# Mutating a nanobody against a Cytophagales ATPase

Target, an ATPase from Cytophagales (possibly a single domain of it): MENTYPTIVAAVTGIISKNKGVKRSAILVKDNLKELGLDQLDVVDLILAVEKKYHITIPDEVPVETVTDLARFVYTHAAA

Starting nanobody, numbered sequentially along the chain: EVQLVESGGGLVQAGGSLRLSCVASGIIVREQRMAWYRQPPGNERDWVATIVGDEIVYADSVKGRFTVSRDNAKNTLYLQMNSLEPEDTATYYCWDFFNKIWGQGTLVTVSS

All structures and outcomes here are computed predictions, and none has been measured in the laboratory.

## Round 1: T50S

Thr50, in the binder's CDR2 loop, only grazes target Leu28. What happens when serine replaces it?

Result: Predicted affinity is lower, and the nanobody cannot be placed reliably on the target. Serine keeps the hydroxyl, so threonine's methyl group may help support this surface.

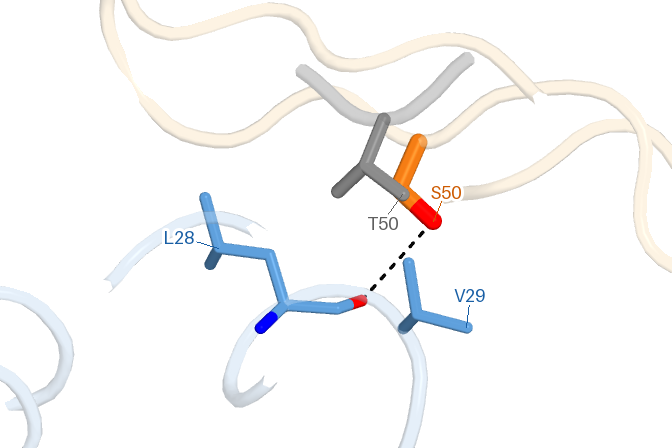
T50S beside target Leu28 and Val29, with the old side chain in gray, the new one in orange and target residues in blue. These views use one predicted model apiece and draw its polar contacts as dashes; the text follows the consensus of the predictions, so the two can differ.

## Round 2: R30K

Arg30 in CDR1 brushes target Pro6. Does lysine make a difference?

Result: The modelled interaction is essentially unchanged, so Arg30 stays. Lysine keeps both the positive charge and the marginal contact with Pro6.

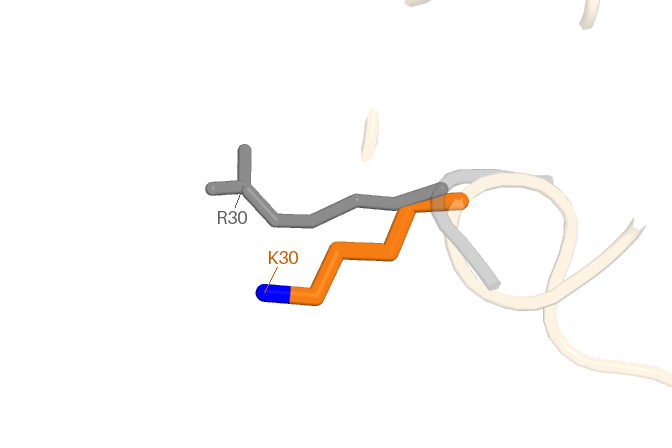
R30K, with no target residue near enough to draw.

## Round 3: T50N

Binder Thr50, at the fringe of target Leu28, now becomes asparagine. How does an amide fare here?

Result: The variant is a poorer predicted binder, with no dependable pose. Like serine, asparagine is polar but lacks threonine's beta branch, which suggests that shape matters here.

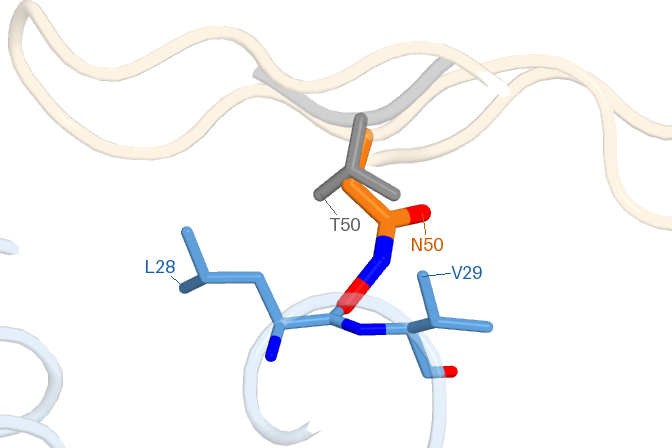
T50N near target Leu28 and Val29.

## Round 4: F97L

Phe97 in CDR3 rests against target Asp31. What follows from trading its ring for leucine?

Result: The mutation is predicted to diminish binding and leaves the docking uncertain. A smaller, branched side chain may not cover the surface that the flat ring does.

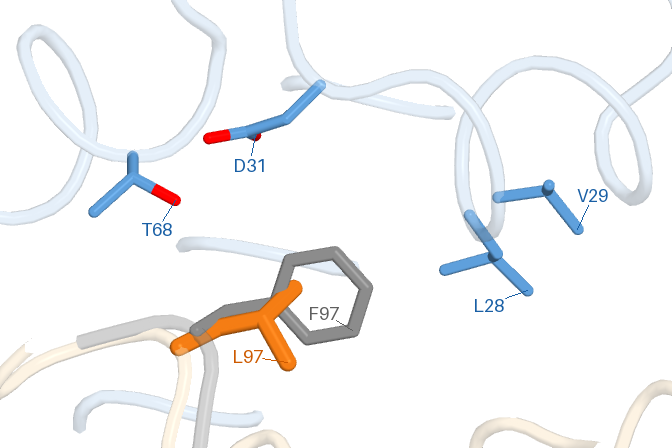
F97L with target Leu28, Val29, Asp31 and Thr68.

## Round 5: V57W

Val57 in CDR2 lies against target Ser25 and Leu28, both helical residues. What does tryptophan do in its place?

Result: The modelled interaction gets far weaker, and no convincing complex emerges. The indole is probably too bulky for the space beside the helix.

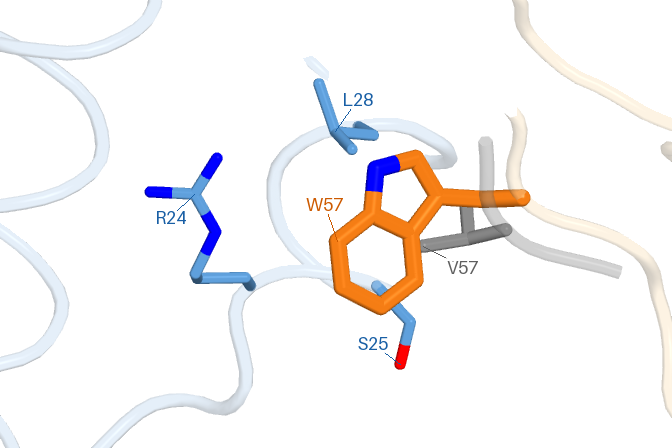
V57W alongside target Arg24, Ser25 and Leu28.

## Round 6: V29L, R30S, R33K and K100P

Binder Val29 (CDR1) and Lys100 (CDR3) have no consistent target contact, and Arg30 skims target Pro6. Arg33 in CDR1 hydrogen-bonds to the backbone of target Ile27 and Leu28, leans on Leu28 and forms a salt bridge with Asp31. How does this combination compare with the start?

Result: It is inferior by the score, so the starting design remains the running best. With simultaneous mutations and no trustworthy pose, the cause cannot be assigned.

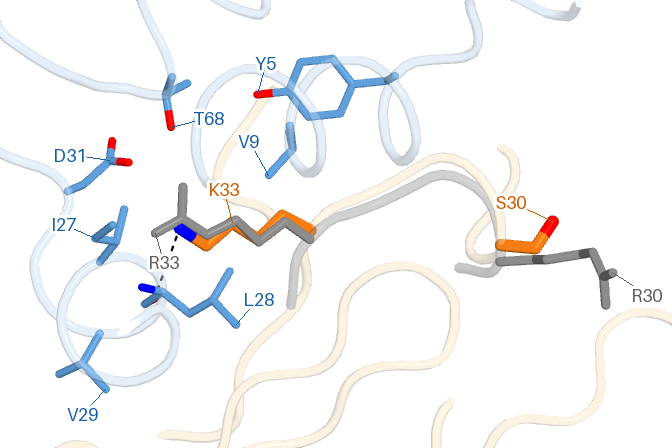
R33K and R30S, with target residues including Ile27, Leu28 and Asp31.

## Round 7: R33K

Binder Arg33 links the backbone of target Ile27 and Leu28 with the charge of Asp31. What does lysine do as the only mutation?

Result: It is predicted to boost binding, and R33K enters the running best. Lys33 keeps the salt bridge, along with the hydrogen bond and packing at Leu28. The Ile27 bond disappears, as does binder Val52's contact with Leu28, so the contacts alone do not explain the gain. The slimmer cation may simply fit more easily.

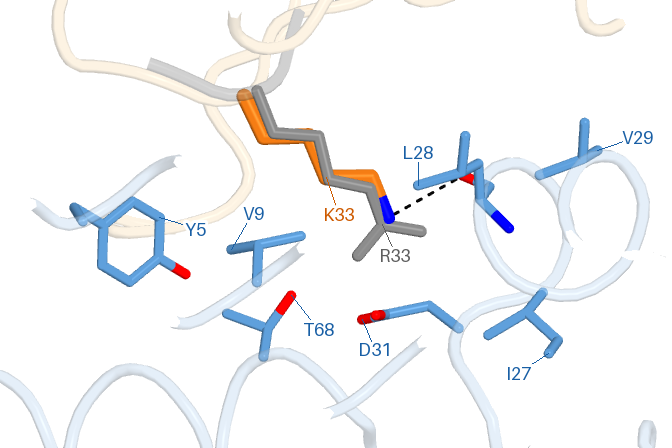
R33K among target residues including Ile27, Leu28, Val29 and Asp31.

## Round 8: R30K, E55Q, V57I and F97A

Glu55 in CDR2 forms a salt bridge with target Arg24 and touches Leu28. Binder Arg30 grazes target Pro6, while Val57 meets target Ser25 and Leu28, and Phe97 meets target Asp31. Where do these mutations lead?

Result: Predicted affinity is lower than for the running best. Lys30 changes little, Ile57 adds target Val29, and binder Val52 regains target Leu28. However, Gln55 loses the salt bridge, and Ala97 leaves Asp31 for a faint contact with target Thr68. Losing the charge, the ring or both plausibly outweighs the additions.

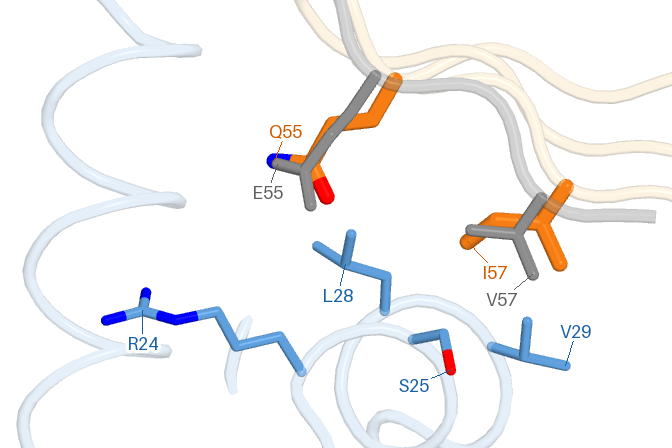
V57I and E55Q with target Arg24, Ser25, Leu28 and Val29.

## Round 9: F97Y

Binder Phe97 sits against target Asp31. Does adding a hydroxyl to the ring matter?

Result: The designs are about level by the score, and Phe97 is retained. Tyrosine makes the same contact with Asp31, suggesting that the ring does the work in this setting.

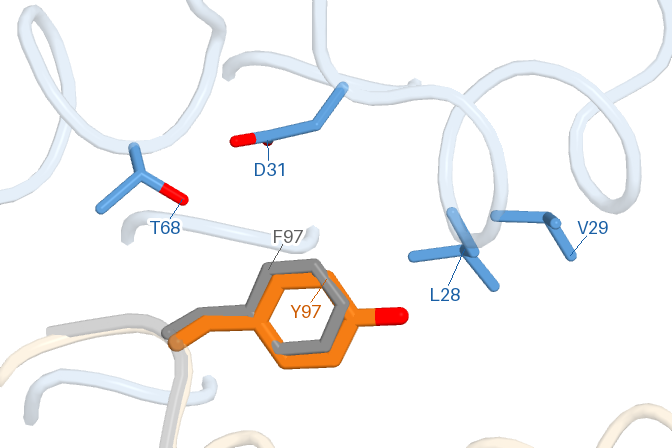
F97Y near target Leu28, Val29, Asp31 and Thr68.

## Round 10: R30F, K33N, V57I and F98S

Binder Arg30 brushes target Pro6, Lys33 holds target Leu28 and Asp31, and Val57 touches target Ser25 and Leu28. Phe98 in CDR3 nestles against target Tyr5, Arg72 and Tyr75, with a backbone hydrogen bond to Arg72. What comes of replacing them together?

Result: This is a much poorer predicted binder, with no settled placement. Asparagine cannot form the salt bridge and serine offers little packing surface. Both are likely costs, though neither is isolated.

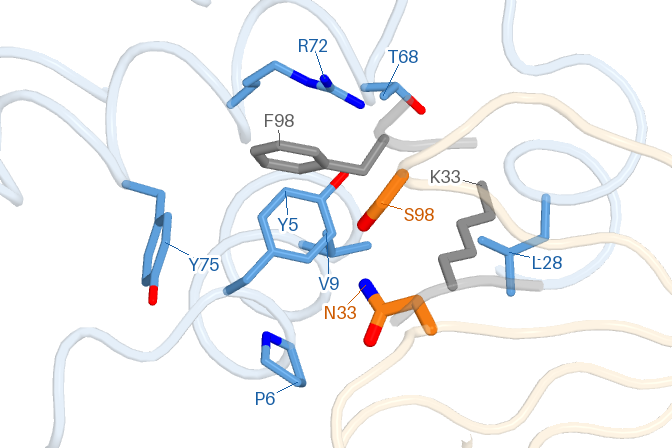
K33N and F98S, with target residues including Tyr5, Leu28, Arg72 and Tyr75.

## Round 11: M34I

Met34 in CDR1 makes no lasting contact with the target. What effect does isoleucine have?

Result: Predicted affinity is higher, and M34I joins R33K in the running best. Ile34 has no steady target contact either, so the interface offers no direct explanation. It might stabilize the segment that carries Lys33.

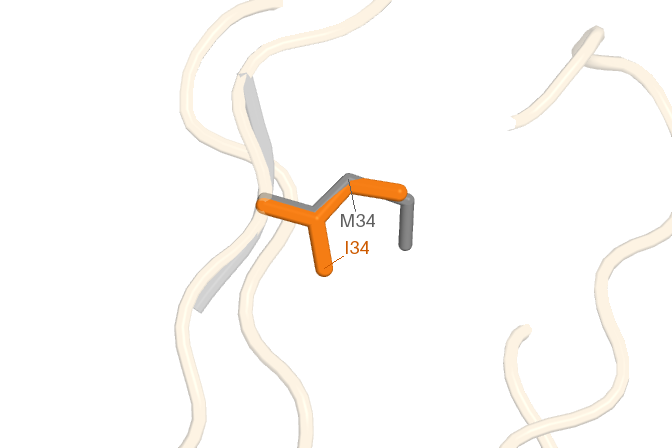
M34I, with no target residue within drawing range.

## Round 12: R30G, T50S, G53N and E55W

Binder Arg30 and Gly53 (CDR2) just reach target Pro6, and Thr50 just reaches target Leu28. Glu55 pairs with target Arg24 and lies on Leu28. How does this set perform?

Result: It is far inferior by the score, and its pose is unresolved. T50S was unfavorable alone and E55W removes the charge that pairs with Arg24, so either could contribute.

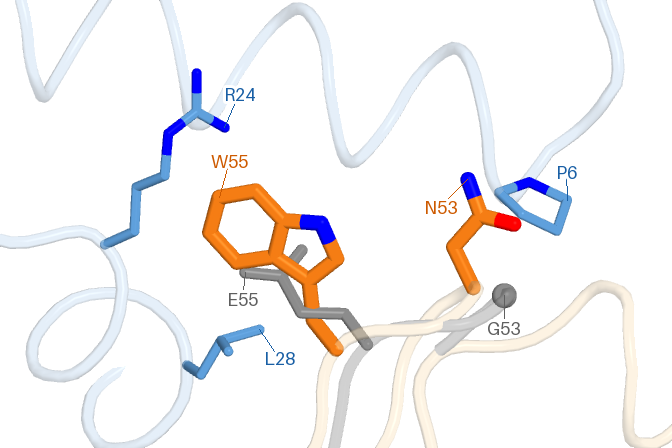
E55W and G53N with target Pro6, Arg24 and Leu28.

## Round 13: G53L

Binder Gly53 has no side chain and scarcely meets target Pro6. What changes with leucine?

Result: The modelled interaction gets weaker, and the running best stands. Leu53 settles against target Pro6 and Thr7, but binder Phe98 loses target Tyr75. Added bulk in one loop may shift how another sits.

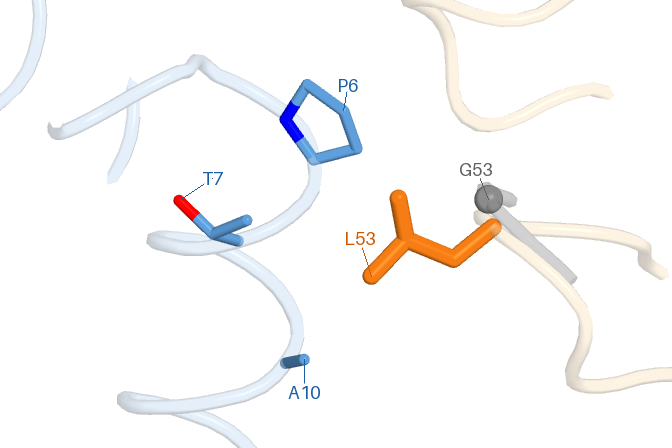
G53L beside target Pro6, Thr7 and Ala10.

## Round 14: F98L

Binder Phe98 contacts target Tyr5, Arg72 and Tyr75. How does leucine compare?

Result: The mutation is predicted to diminish binding. Leu98 keeps Tyr5 and Arg72, including the backbone hydrogen bond, and binder Val52 regains target Leu28. The shorter side chain misses Tyr75, which may be the cost in this background.

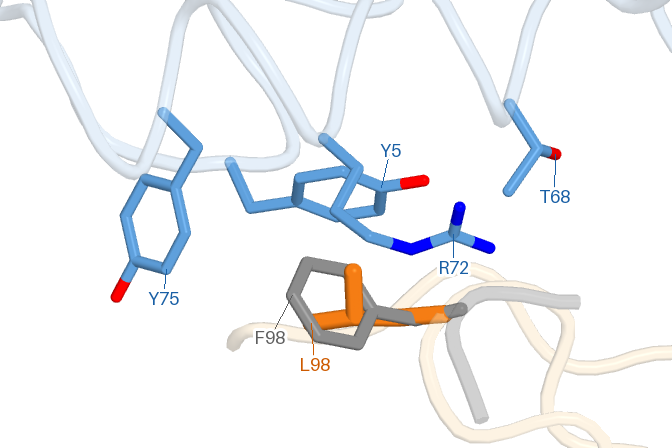
F98L with target Tyr5, Thr68, Arg72 and Tyr75.

## Round 15: E31R, T50Y, E55K and F97W

Binder Glu31 (CDR1) lightly touches target Tyr5 and Pro6, as Thr50 does target Leu28. Glu55 engages target Arg24 and Leu28, while Phe97 now rests on target Asp31 and Thr68. What do two charge reversals and two larger aromatics bring?

Result: Predicted affinity is much lower, with no reliable docking. Lys55 could repel Arg24 and the larger rings could crowd the interface, but these effects cannot be separated.

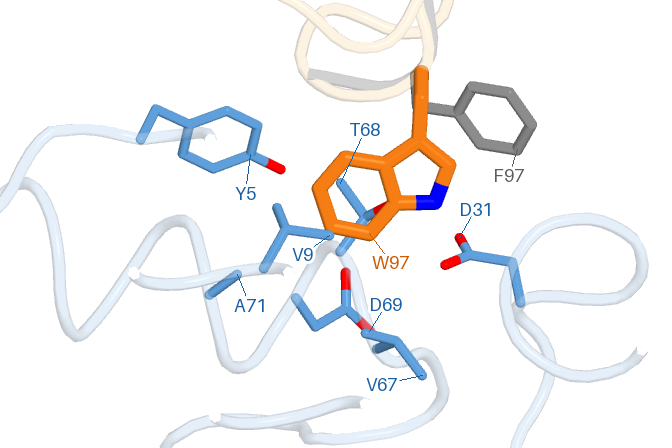
F97W laid onto the earlier design's pose, with target residues including Tyr5, Asp31 and Thr68.

## Round 16: V52L, G53L, F97Y and F98L

In CDR2, Val52 lies on target Pro6 and Val9, and Gly53 grazes Pro6. In CDR3, Phe97 meets target Asp31 and Thr68, and Phe98 meets target Tyr5, Arg72 and Tyr75. What happens when both loops change?

Result: The modelled interaction gets stronger, and all four mutations pass into the running best. Leu52 spans target Pro6, Val9, Ala10 and Leu28, a hydrophobic patch suited to a longer aliphatic side chain. Leu53 covers target Pro6 and Thr7.

Tyr97 gives up Thr68, keeps Asp31 and hydrogen-bonds to the backbone of target Leu28 and Val29. Leu98 retains Tyr5 and Arg72 but not Tyr75. Binder Glu55 gains packing against target Arg24, and binder Lys100 no longer sits near the like charge of Arg72.

Individually, G53L and F98L were unfavorable and F97Y was neutral. The loops may be seating differently as a group. V52L was never tried alone, so it cannot take sole credit.

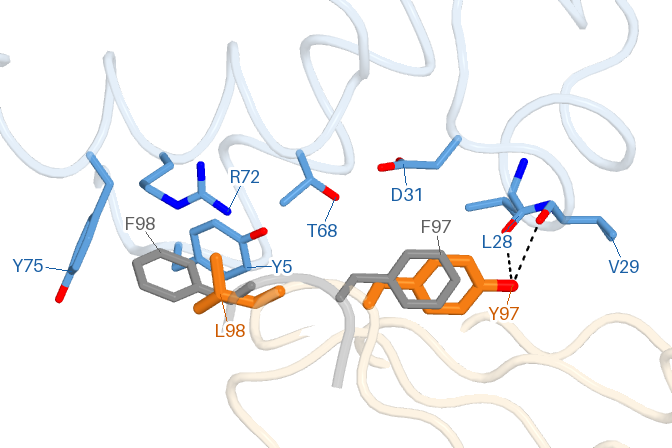
F98L and F97Y, with target residues including Tyr5, Leu28, Val29, Asp31 and Arg72.

## Round 17: L53A

Binder Leu53 covers target Pro6 and Thr7. What is the effect of shortening it to alanine?

Result: The variant is a far poorer predicted binder, so Leu53 stays. Ala53 has no stable target contact, Leu52 loses target Ala10, and Glu55 loses its packing on target Arg24. Binder Lys100 gains a salt bridge to target Asp69 but again approaches Arg72. Taken with round 13, this suggests that Leu53 is valuable only with suitable partners.

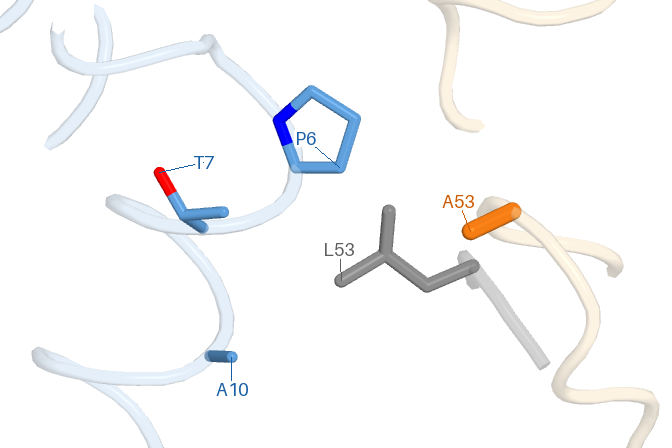
L53A near target Pro6, Thr7 and Ala10.

## Round 18: E31M, Q32M, L53W and Y97S

In CDR1, Glu31 skims target Tyr5 and Pro6, and Gln32 skims Tyr5. Leu53 rests on target Pro6 and Thr7, while Tyr97 bonds to the target backbone at Leu28 and Val29 and touches Asp31. How do these replacements fare?

Result: They are predicted to diminish binding sharply and are not kept. Met31 packs against target Thr4 and Pro6, Met32 stays marginal, and binder Val57 and Leu98 add target Val29 and Tyr75, respectively. However, Trp53 misses Thr7, and Ser97 trades tyrosine's contacts for a hydrogen bond to target Tyr5. As in round 17, packing on target Ala10 and Arg24 is lost, and binder Lys100 nears target Arg72. The new contacts apparently cannot offset these disruptions.

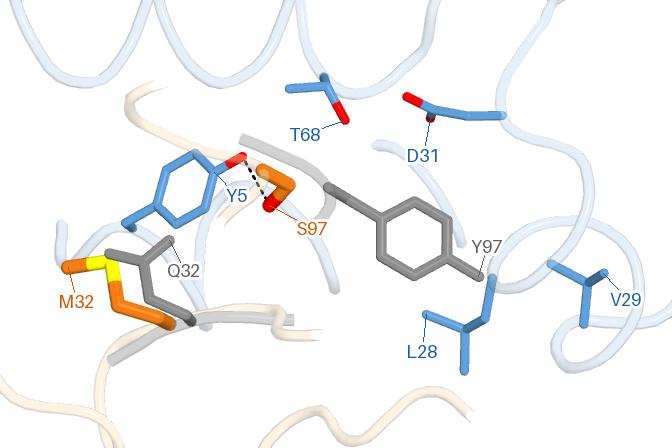
Y97S and Q32M with target Tyr5, Leu28, Val29, Asp31 and Thr68.

## The final design: R33K, M34I, V52L, G53L, F97Y and F98L

The round 16 design is the best overall. It is a far better predicted binder than the start, and its interface is modelled with confidence.

Final sequence: EVQLVESGGGLVQAGGSLRLSCVASGIIVREQKIAWYRQPPGNERDWVATILLDEIVYADSVKGRFTVSRDNAKNTLYLQMNSLEPEDTATYYCWDYLNKIWGQGTLVTVSS

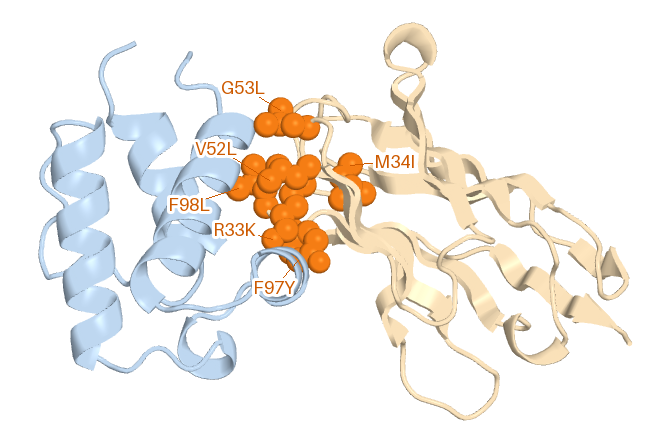
The whole final complex, with the target in pale blue, the binder in pale orange and side chains that differ from the start as orange spheres.

## What this target wants from a binder

The predictions favor aliphatic cover over the target's helical surface around Pro6 and Leu28. Binder Leu52 and Leu53 supply it together, with compact Val57 against target Ser25 and Leu28, and framework Trp47 against target Val29.

They also favor complementary charges: Lys33 for target Asp31 and Glu55 for target Arg24. Binder position 97 suits phenylalanine or tyrosine, with tyrosine reaching the target backbone in the final design. Position 98 suits a hydrophobic side chain against target Tyr5 and Arg72. Ile34 appears to help indirectly.

The predictions argue against tryptophan at binder position 57, serine or asparagine at 50, leucine at 97, and trimming Leu53 once its partners are in place. Variants lacking either salt-bridging charge also fare worse, though always alongside other mutations. Leu53 and Leu98 are favored in combination with Leu52 and Tyr97, but each lowers predicted affinity when introduced alone.